Client: The target is bacterial translation initiation factor IF-1 1.

Target sequence: MAKEDAIEVDGVVQEALPNAMFRVELQNGHEVLAHISGKMRKFYIRILPGDRVKVELSPYDLKRGRITYRMK

Starting antibody Fv, numbered sequentially along each chain: VH: QITLKESGPTLVKPTQTLTLTCTFSGFSLDTEGMLLSWIRQPPGKALEWLASIRSDGKKFNNPSLKSRLTVTKDTSKNQVVLTMTNMDPVDTATYYCARSNTQLLAFGVFAVWGQGTLVTVSS VL: DIQMTQSPSSLSTSVGDRVTITCRASQGINNFLAWYQQKPGKAPKLLIYAASNLQSGVASRFSGSGSGTDFTFTISSLQPEDVATYFCQQYLVLPFTFGQGTKLEIK

The two are predicted to dock like this:
């Protein structure tokens, strides 16, 4: 019934990387690799270093998060 | 096979600077997601996080102590060093170094600890 | 800073009993909550992370639950070797903060 146990946490973008990937520092100091959500890519949301974002973390992807929202 | 060991003085006088060394083996500080931390515990009291160093060298200090703390690493010696200035009797505690888990949902959770070293601050 | 408050501060019970310890965060921490066991003169031992995930090599009688601000740690059937102090830790936000501990004894 439940699709996944993903958790959403706040972070600050540190670096933009190729292929719409980013390095994001979370509130606990963890730096994760994250890709933008398909929805954000569809709407051409630009992500820049220094942007505050929400990152979705999943136990099914142990190495990467997913940026789901850009805060300004 | 992962080990951490704290070393340094066990008795320090008020106002002196404490320098503690964490010597480790069985892992690399360059491992993605790695966080090596200093955590202290006054006798009979809660643990207090002091400082951390991340795999890329970024440092984090507890804001309540930030002007007093310096953490550095020496990758060639497998060591991380904590320096804490202006020691006071209230800083008497067991000092631990600890390594975080590398899993995405466990960053900041400490699975591996050194044995700890008691530092007494007294005249 | 996020304050972590544990209850009770101490507990004395019998072998085979169910033990429950609670931890409350001063603000939401999702499931970024760990539980540790510490015996006198020893370093802490990680038991549970992410509120409910059992660390590798830890006995199945230990469990955790909760999210947000209210968390519960349970020992389903107390064993003699479980005499220790137990405490929680939040790891969502720096600075990492710990509960004051619950001292568990056997009658």
């Amino acid at each position: 019934m439940a699709k996944e146990d993903a958790i959403e946490v706040d972070g600050v973008v540190q670096e933009a990387l190729p292929n719409a990937m980013f390095r994001v520092e979370l509130q606990n100091g963890h730096e994760v690799l994250a890709h933008i959500s398909g929805k954000m890519r569809k709407f051409y949301i630009r992500i820049l270093p220094g942007d505050r974002v929400k990152v979705e973390l999943s136990p099914y992807d142990l190495k990467r998060g997913r940026i789901t929202y850009r805060m300004k | 096979q992962i080990t951490l060991k704290e070393s340094g003085p066990t008795l320090v006088k008020p106002t002196q600077t404490l320098t503690l060394t964490c010597t480790f083996s069985g892992f690399s500080l360059d491992t993605e997601g790695m966080l090596l931390s200093w955590i202290r515990q006054p006798p009979g009291k809660a643990l207090e996080w002091l400082a951390s160093i991340r795999s890329d060298g970024k440092k984090f200090n507890n804001p309540s102590l930030k002007s007093r703390l310096t953490v550095t690493k020496d990758t060639s010696k497998n060591q991380v060093v904590l320096t804490m200035t202006n020691m006071d009797p209230v800083d008497t505690a067991t000092y631990y170094c600890a390594r975080s888990n590398t899993q995405l949902l466990a960053f900041g959770v400490f699975a591996v600890w050194g044995q700890g070293t008691l530092v007494t601050v007294s005249s | 800073d996020i304050q972590m408050t544990q209850s009770p501060s101490s507990l004395s019970t019998s072998v085979g009993d169910r033990v429950t310890i609670t931890c409350r965060a001063s603000q939401g921490i999702n499931n970024f909550l760990a539980w540790y066991q510490q015996k006198p003169g020893k370093a802490p031992k990680l038991l549970i992370y992410a509120a409910s995930n059992l660390q590798s090599g830890v006995a199945s009688r230990f469990s955790g639950s909760g999210s947000g601000t209210d968390f519960t740690f349970t020992i389903s059937s107390l064993q003699p070797e479980d005499v220790a102090t137990y405490f929680c830790q939040q790891y969502l936000v720096l600075p990492f903060t710990f509960g004051q501990g619950t001292k568990l004894e056997i009658k």

Consultant: Every structure and outcome here is a prediction about the interface, with no measurement behind it.

Client: The first step is Y91L in CDR-L3 of the light chain, LC. How does it do?

Consultant: It scores level with the start, which stays the working design. LC Y91 hydrogen-bonds to target N28 through its backbone, and leucine does the same, so the ring seems dispensable. On the heavy chain, HC F107 loses contact with target N28 at no evident cost.

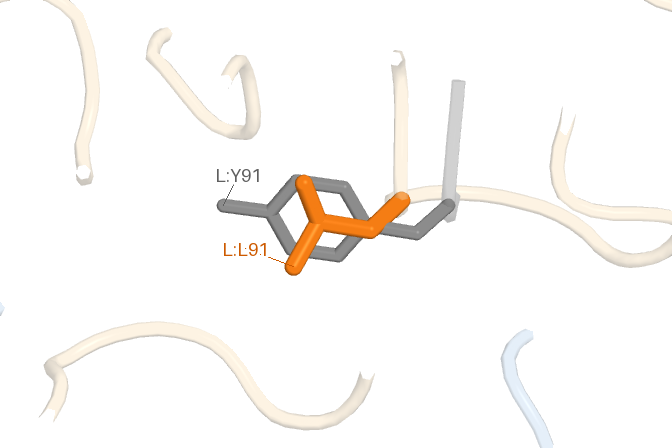
LC Y91L is shown with the old side chain gray and the new one orange; target residues, blue in the close-ups, are too distant to appear here. Throughout, dashed lines are the polar contacts of just the one model drawn; the text goes by what most predictions agree on, which may be fewer bonds.

Client: What about HC D56K in CDR-H2 with LC L94G in CDR-L3?

Consultant: That is a predicted loss. HC D56 sits near the like-charged target E31, while LC L94 touches target N28 and shares a backbone hydrogen bond with Q27. The variant has no reliable placement on the target. Glycine's flexibility and missing side chain might outweigh any charge relief, but neither mutation is tested alone.

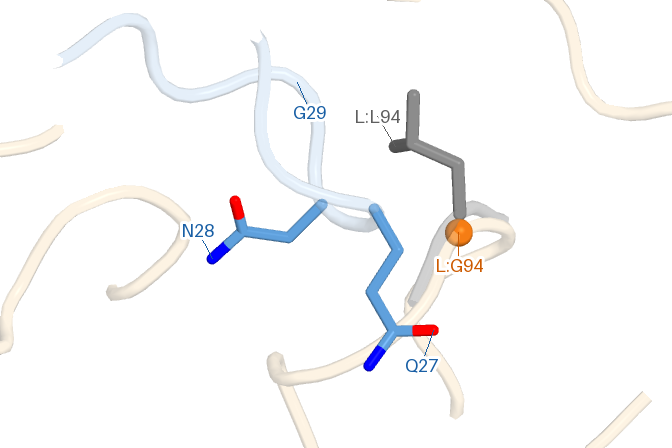
LC L94G is shown with target Q27, N28 and G29.

Client: And HC E32D in CDR-H1?

Consultant: Essentially no change. Neither acid makes a lasting contact with the target, which probably explains why length matters little.

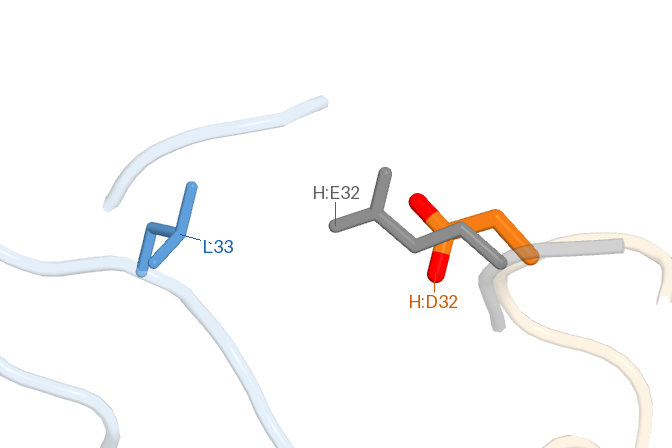
HC E32D appears beside target L33.

Client: Next is HC L104W in CDR-H3.

Consultant: This scores above the start and becomes the working design. Leucine rests against target L57 and L62. Tryptophan keeps both, reaches I7, S58 and P59, and hydrogen-bonds to the S58 backbone, although HC L105 lets go of target P59. The broad indole ring probably covers this largely hydrophobic patch more fully.

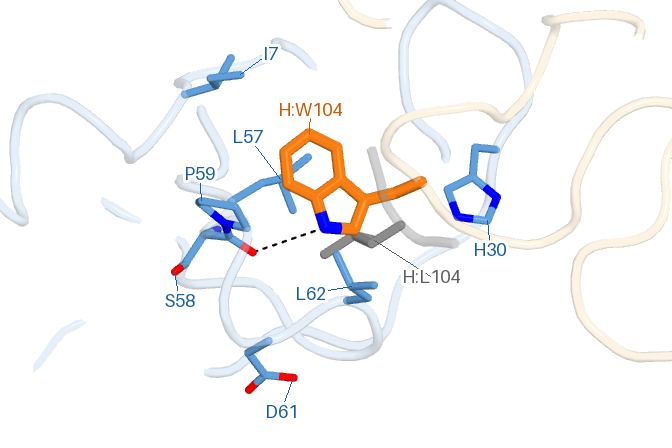
HC L104W is shown among target I7, H30, L57, S58, P59, D61 and L62.

Client: What does HC F107V do in the same loop?

Consultant: It roughly ties, so phenylalanine stays. The ring lies against target N28, G29 and H30, whereas valine touches L26 and H30 and bonds to N28 through its backbone. HC G33, L35 and S100 pick up contacts with target H30, but HC L105 loses target L62, and LC L92 loses its backbone bond with target N28. These shifts may cancel out.

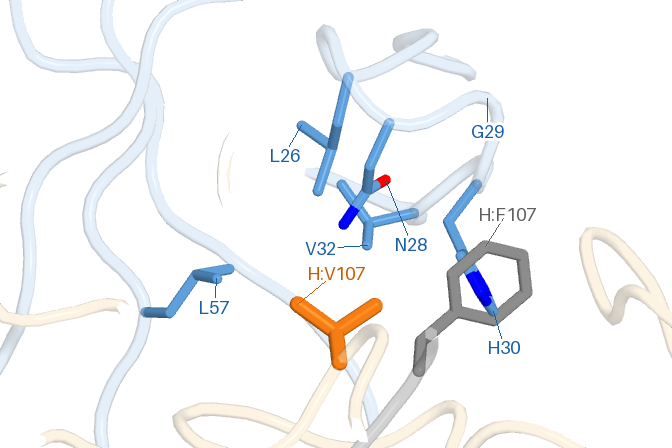
HC F107V is shown with target L26, N28, G29, H30, V32 and L57.

Client: How about HC W104E?

Consultant: It scores below the working design. Tryptophan spans target I7, L57, S58, P59 and L62, and with glutamate the model finds no dependable arrangement. A smaller, charged side chain is likely a poor match for that greasy surface.

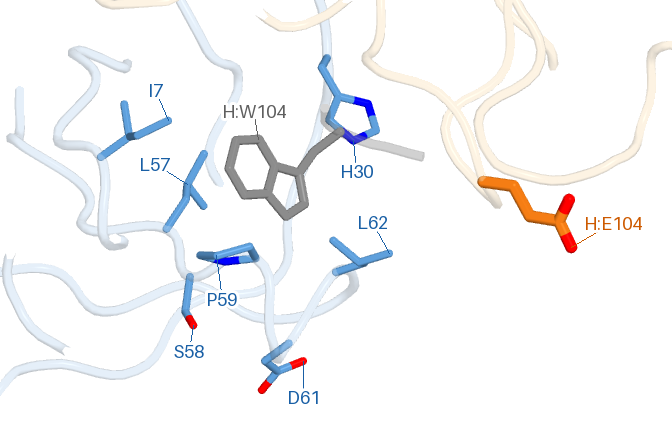
HC W104E is overlaid on the earlier design's pose, with target I7, H30, L57, S58, P59, D61 and L62.

Client: And LC L94Y?

Consultant: The prediction is a loss. Tyrosine still touches target N28 and hydrogen-bonds to its backbone, but leucine's backbone pairing with target Q27 disappears. New contacts from HC W104 to target H30 and from LC N31 to target I7 do not make up the difference, suggesting that the pairing matters.

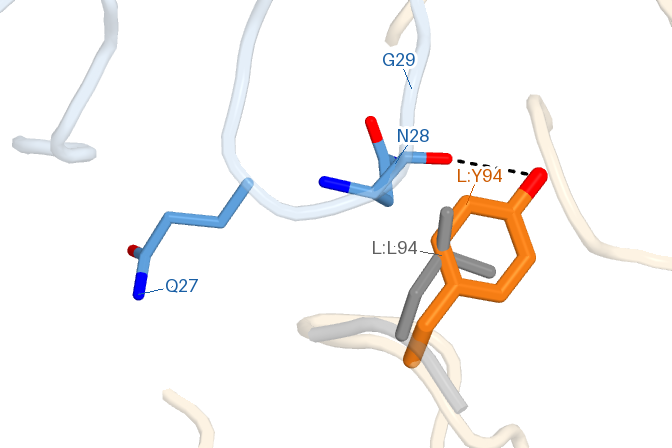
LC L94Y appears with target Q27, N28 and G29.

Client: Suppose HC F60Y in CDR-H2 comes with HC F107S.

Consultant: Together they score far below the working design. HC F60 contacts target E25 and G29, and HC F107 covers target N28 through H30; the variant cannot be placed with confidence. Since valine is tolerated at HC 107, serine may be too small or polar, but the added hydroxyl at HC 60 could also be responsible.

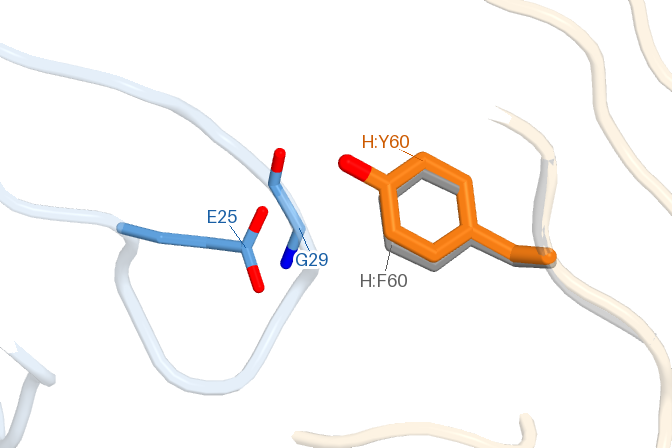
HC F60Y is overlaid on the earlier design's pose, beside target E25 and G29.

Client: What happens with LC F32W in CDR-L1?

Consultant: It brings a predicted loss. Phenylalanine sits against target I7 and V9, hydrophobic residues on a strand. Tryptophan may be too bulky there, though its position is too uncertain to confirm that.

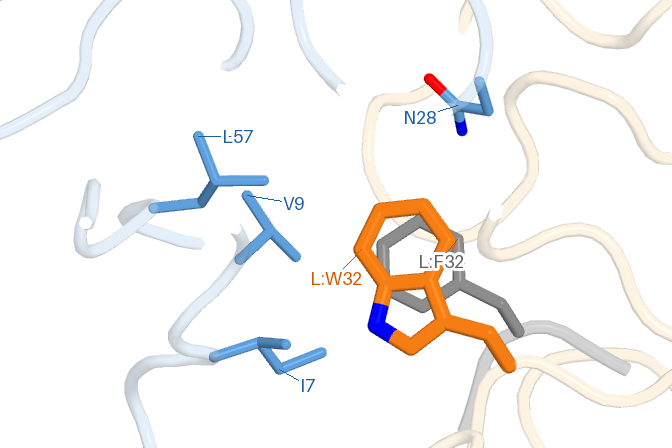
LC F32W is shown with target I7, V9, N28 and L57.

Client: Then HC R54N in CDR-H2 with HC L105W in CDR-H3?

Consultant: A large predicted loss. HC R54 forms salt bridges with target E25 and E31 and a hydrogen bond to the G29 backbone, while HC L105 touches target L62. No trustworthy complex emerges for the variant. Neutral asparagine cannot keep the salt bridges, and tryptophan might crowd its loop, but their effects cannot be separated.

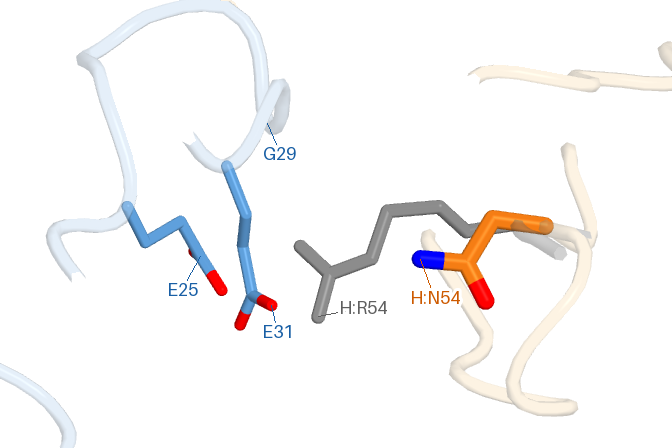
HC R54N appears with target E25, G29 and E31.

Client: How do HC F107L and LC F32L fare together?

Consultant: They score about even with the working design and are not carried forward. HC L107 keeps target H30 and bonds to N28 through its backbone; LC L32 keeps target I7 but loses V9. HC L35 gains target H30, and HC L105 trades target L62 for I7 and P59. Meanwhile HC W104 loses target I7, and LC L92 loses its bond with target N28. The interface seems able to adjust around smaller hydrophobic side chains here.

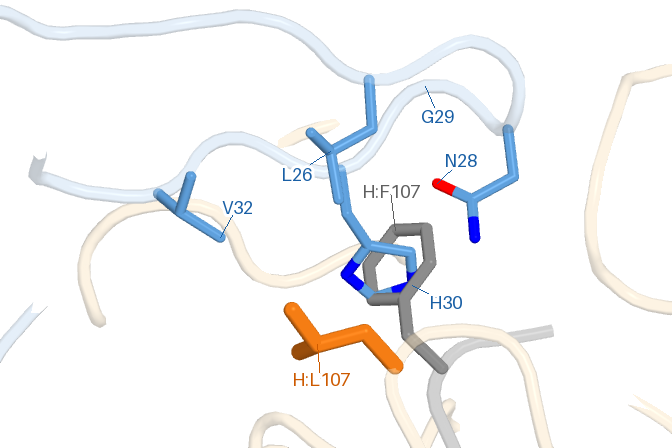
HC F107L is shown with target L26, N28, G29, H30 and V32.

Client: What about LC F96T in CDR-L3?

Consultant: That step scores far below the working design. Phenylalanine presses against target N28, and threonine leaves the binding arrangement unresolved. A small polar side chain probably cannot support this target loop as the ring does.

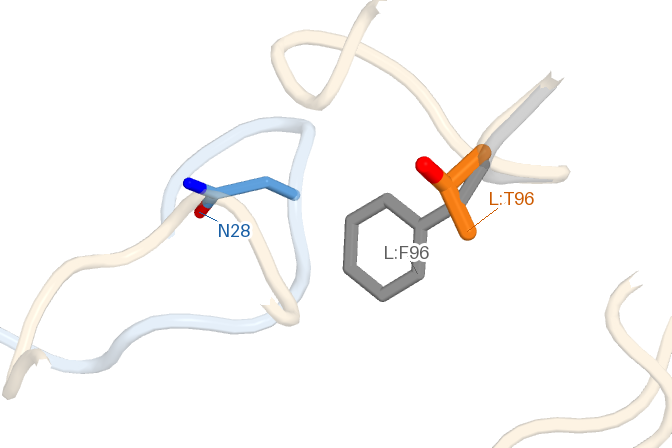
LC F96T is overlaid on the earlier design's pose, next to target N28.

Client: And LC L92Q in the same loop?

Consultant: It gives a large predicted gain and joins HC L104W in the working design. Glutamine retains the backbone pairing with target N28 and gives up leucine's contact with V9. A polar side chain may sit more comfortably here, but the contacts do not explain the gain.

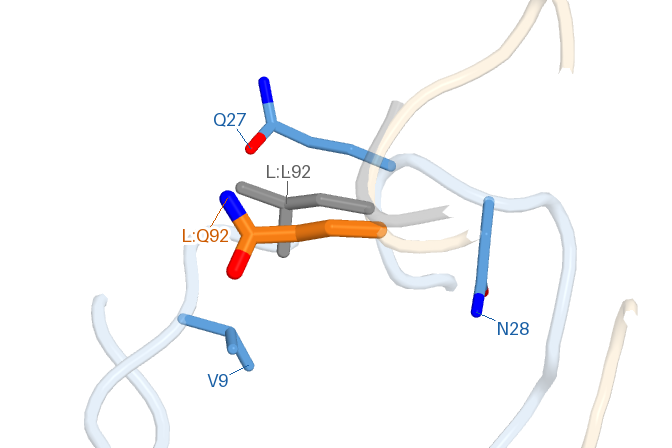
LC L92Q appears with target V9, Q27 and N28.

Client: What comes of LC N30Y in CDR-L1?

Consultant: It scores below the working design. Asparagine touches target I7; tyrosine keeps that, reaches V9 and hydrogen-bonds to the E8 backbone, while LC Q92 gains a bond to target Q27. The added contacts leave the loss unexplained.

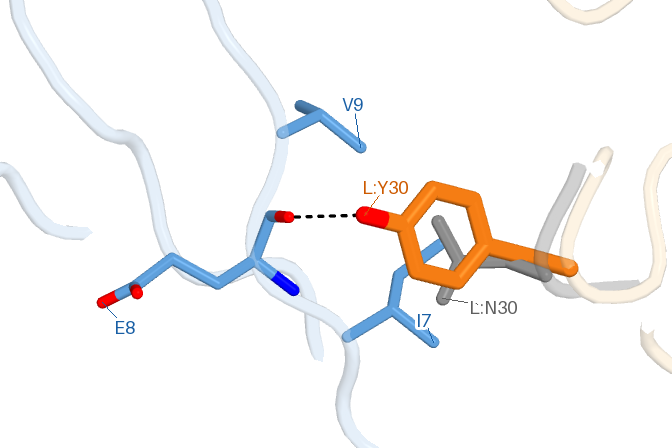
LC N30Y is shown with target I7, E8 and V9.

Client: How about HC N101G with HC Q103D, both in CDR-H3?

Consultant: The pair is a predicted gain, and both mutations are kept. HC 101 has no persistent target contact before or after, and HC 103 touches target L62 either way. Glycine might let the loop settle differently, but the contacts offer no explanation, and neither mutation can take the credit alone.

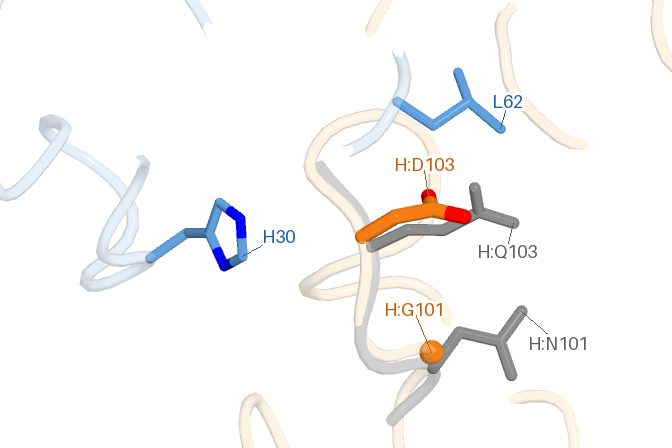
HC Q103D and HC N101G appear with target H30 and L62.

Client: Which design comes out best overall?

Consultant: The one carrying HC N101G, HC Q103D, HC L104W and LC L92Q. It scores far above the start, and its interface is predicted with confidence.

Its sequence: VH: QITLKESGPTLVKPTQTLTLTCTFSGFSLDTEGMLLSWIRQPPGKALEWLASIRSDGKKFNNPSLKSRLTVTKDTSKNQVVLTMTNMDPVDTATYYCARSGTDWLAFGVFAVWGQGTLVTVSS VL: DIQMTQSPSSLSTSVGDRVTITCRASQGINNFLAWYQQKPGKAPKLLIYAASNLQSGVASRFSGSGSGTDFTFTISSLQPEDVATYFCQQYQVLPFTFGQGTKLEIK

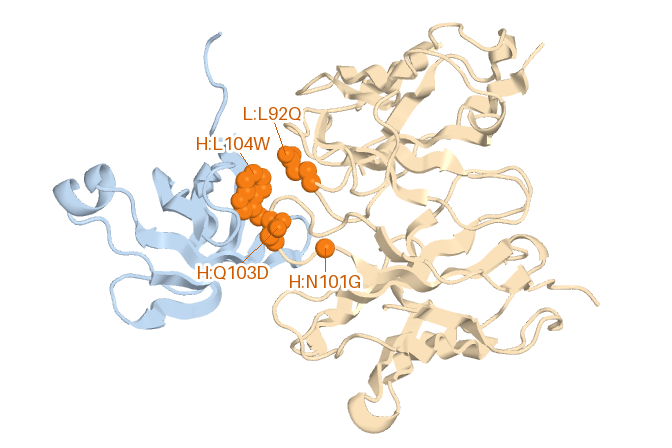
The whole final complex shows the target in pale blue and the binder in pale orange, with side chains that differ from the start as orange spheres.

Client: So what does this target want from a binder?

Consultant: The predictions favor a large aromatic at HC 104, over target I7, L57 and L62. Around target Q27 and N28, they favor backbone hydrogen bonds from CDR-L3, with glutamine at LC 92, leucine at LC 94 and phenylalanine at LC 96. The best design also keeps positive HC R54 and K58 facing the acidic patch of target E25 and E31, and pairs HC G101 with HC D103. HC 107 and LC 32 accept phenylalanine or the smaller hydrophobic residues tried.

The predictions argue against glutamate at HC 104, threonine at LC 96, and bulkier aromatic replacements at LC 30, 32 and 94. They also disfavor HC R54N with HC L105W, HC F60Y with HC F107S, and HC D56K with LC L94G, each judged only as a pair.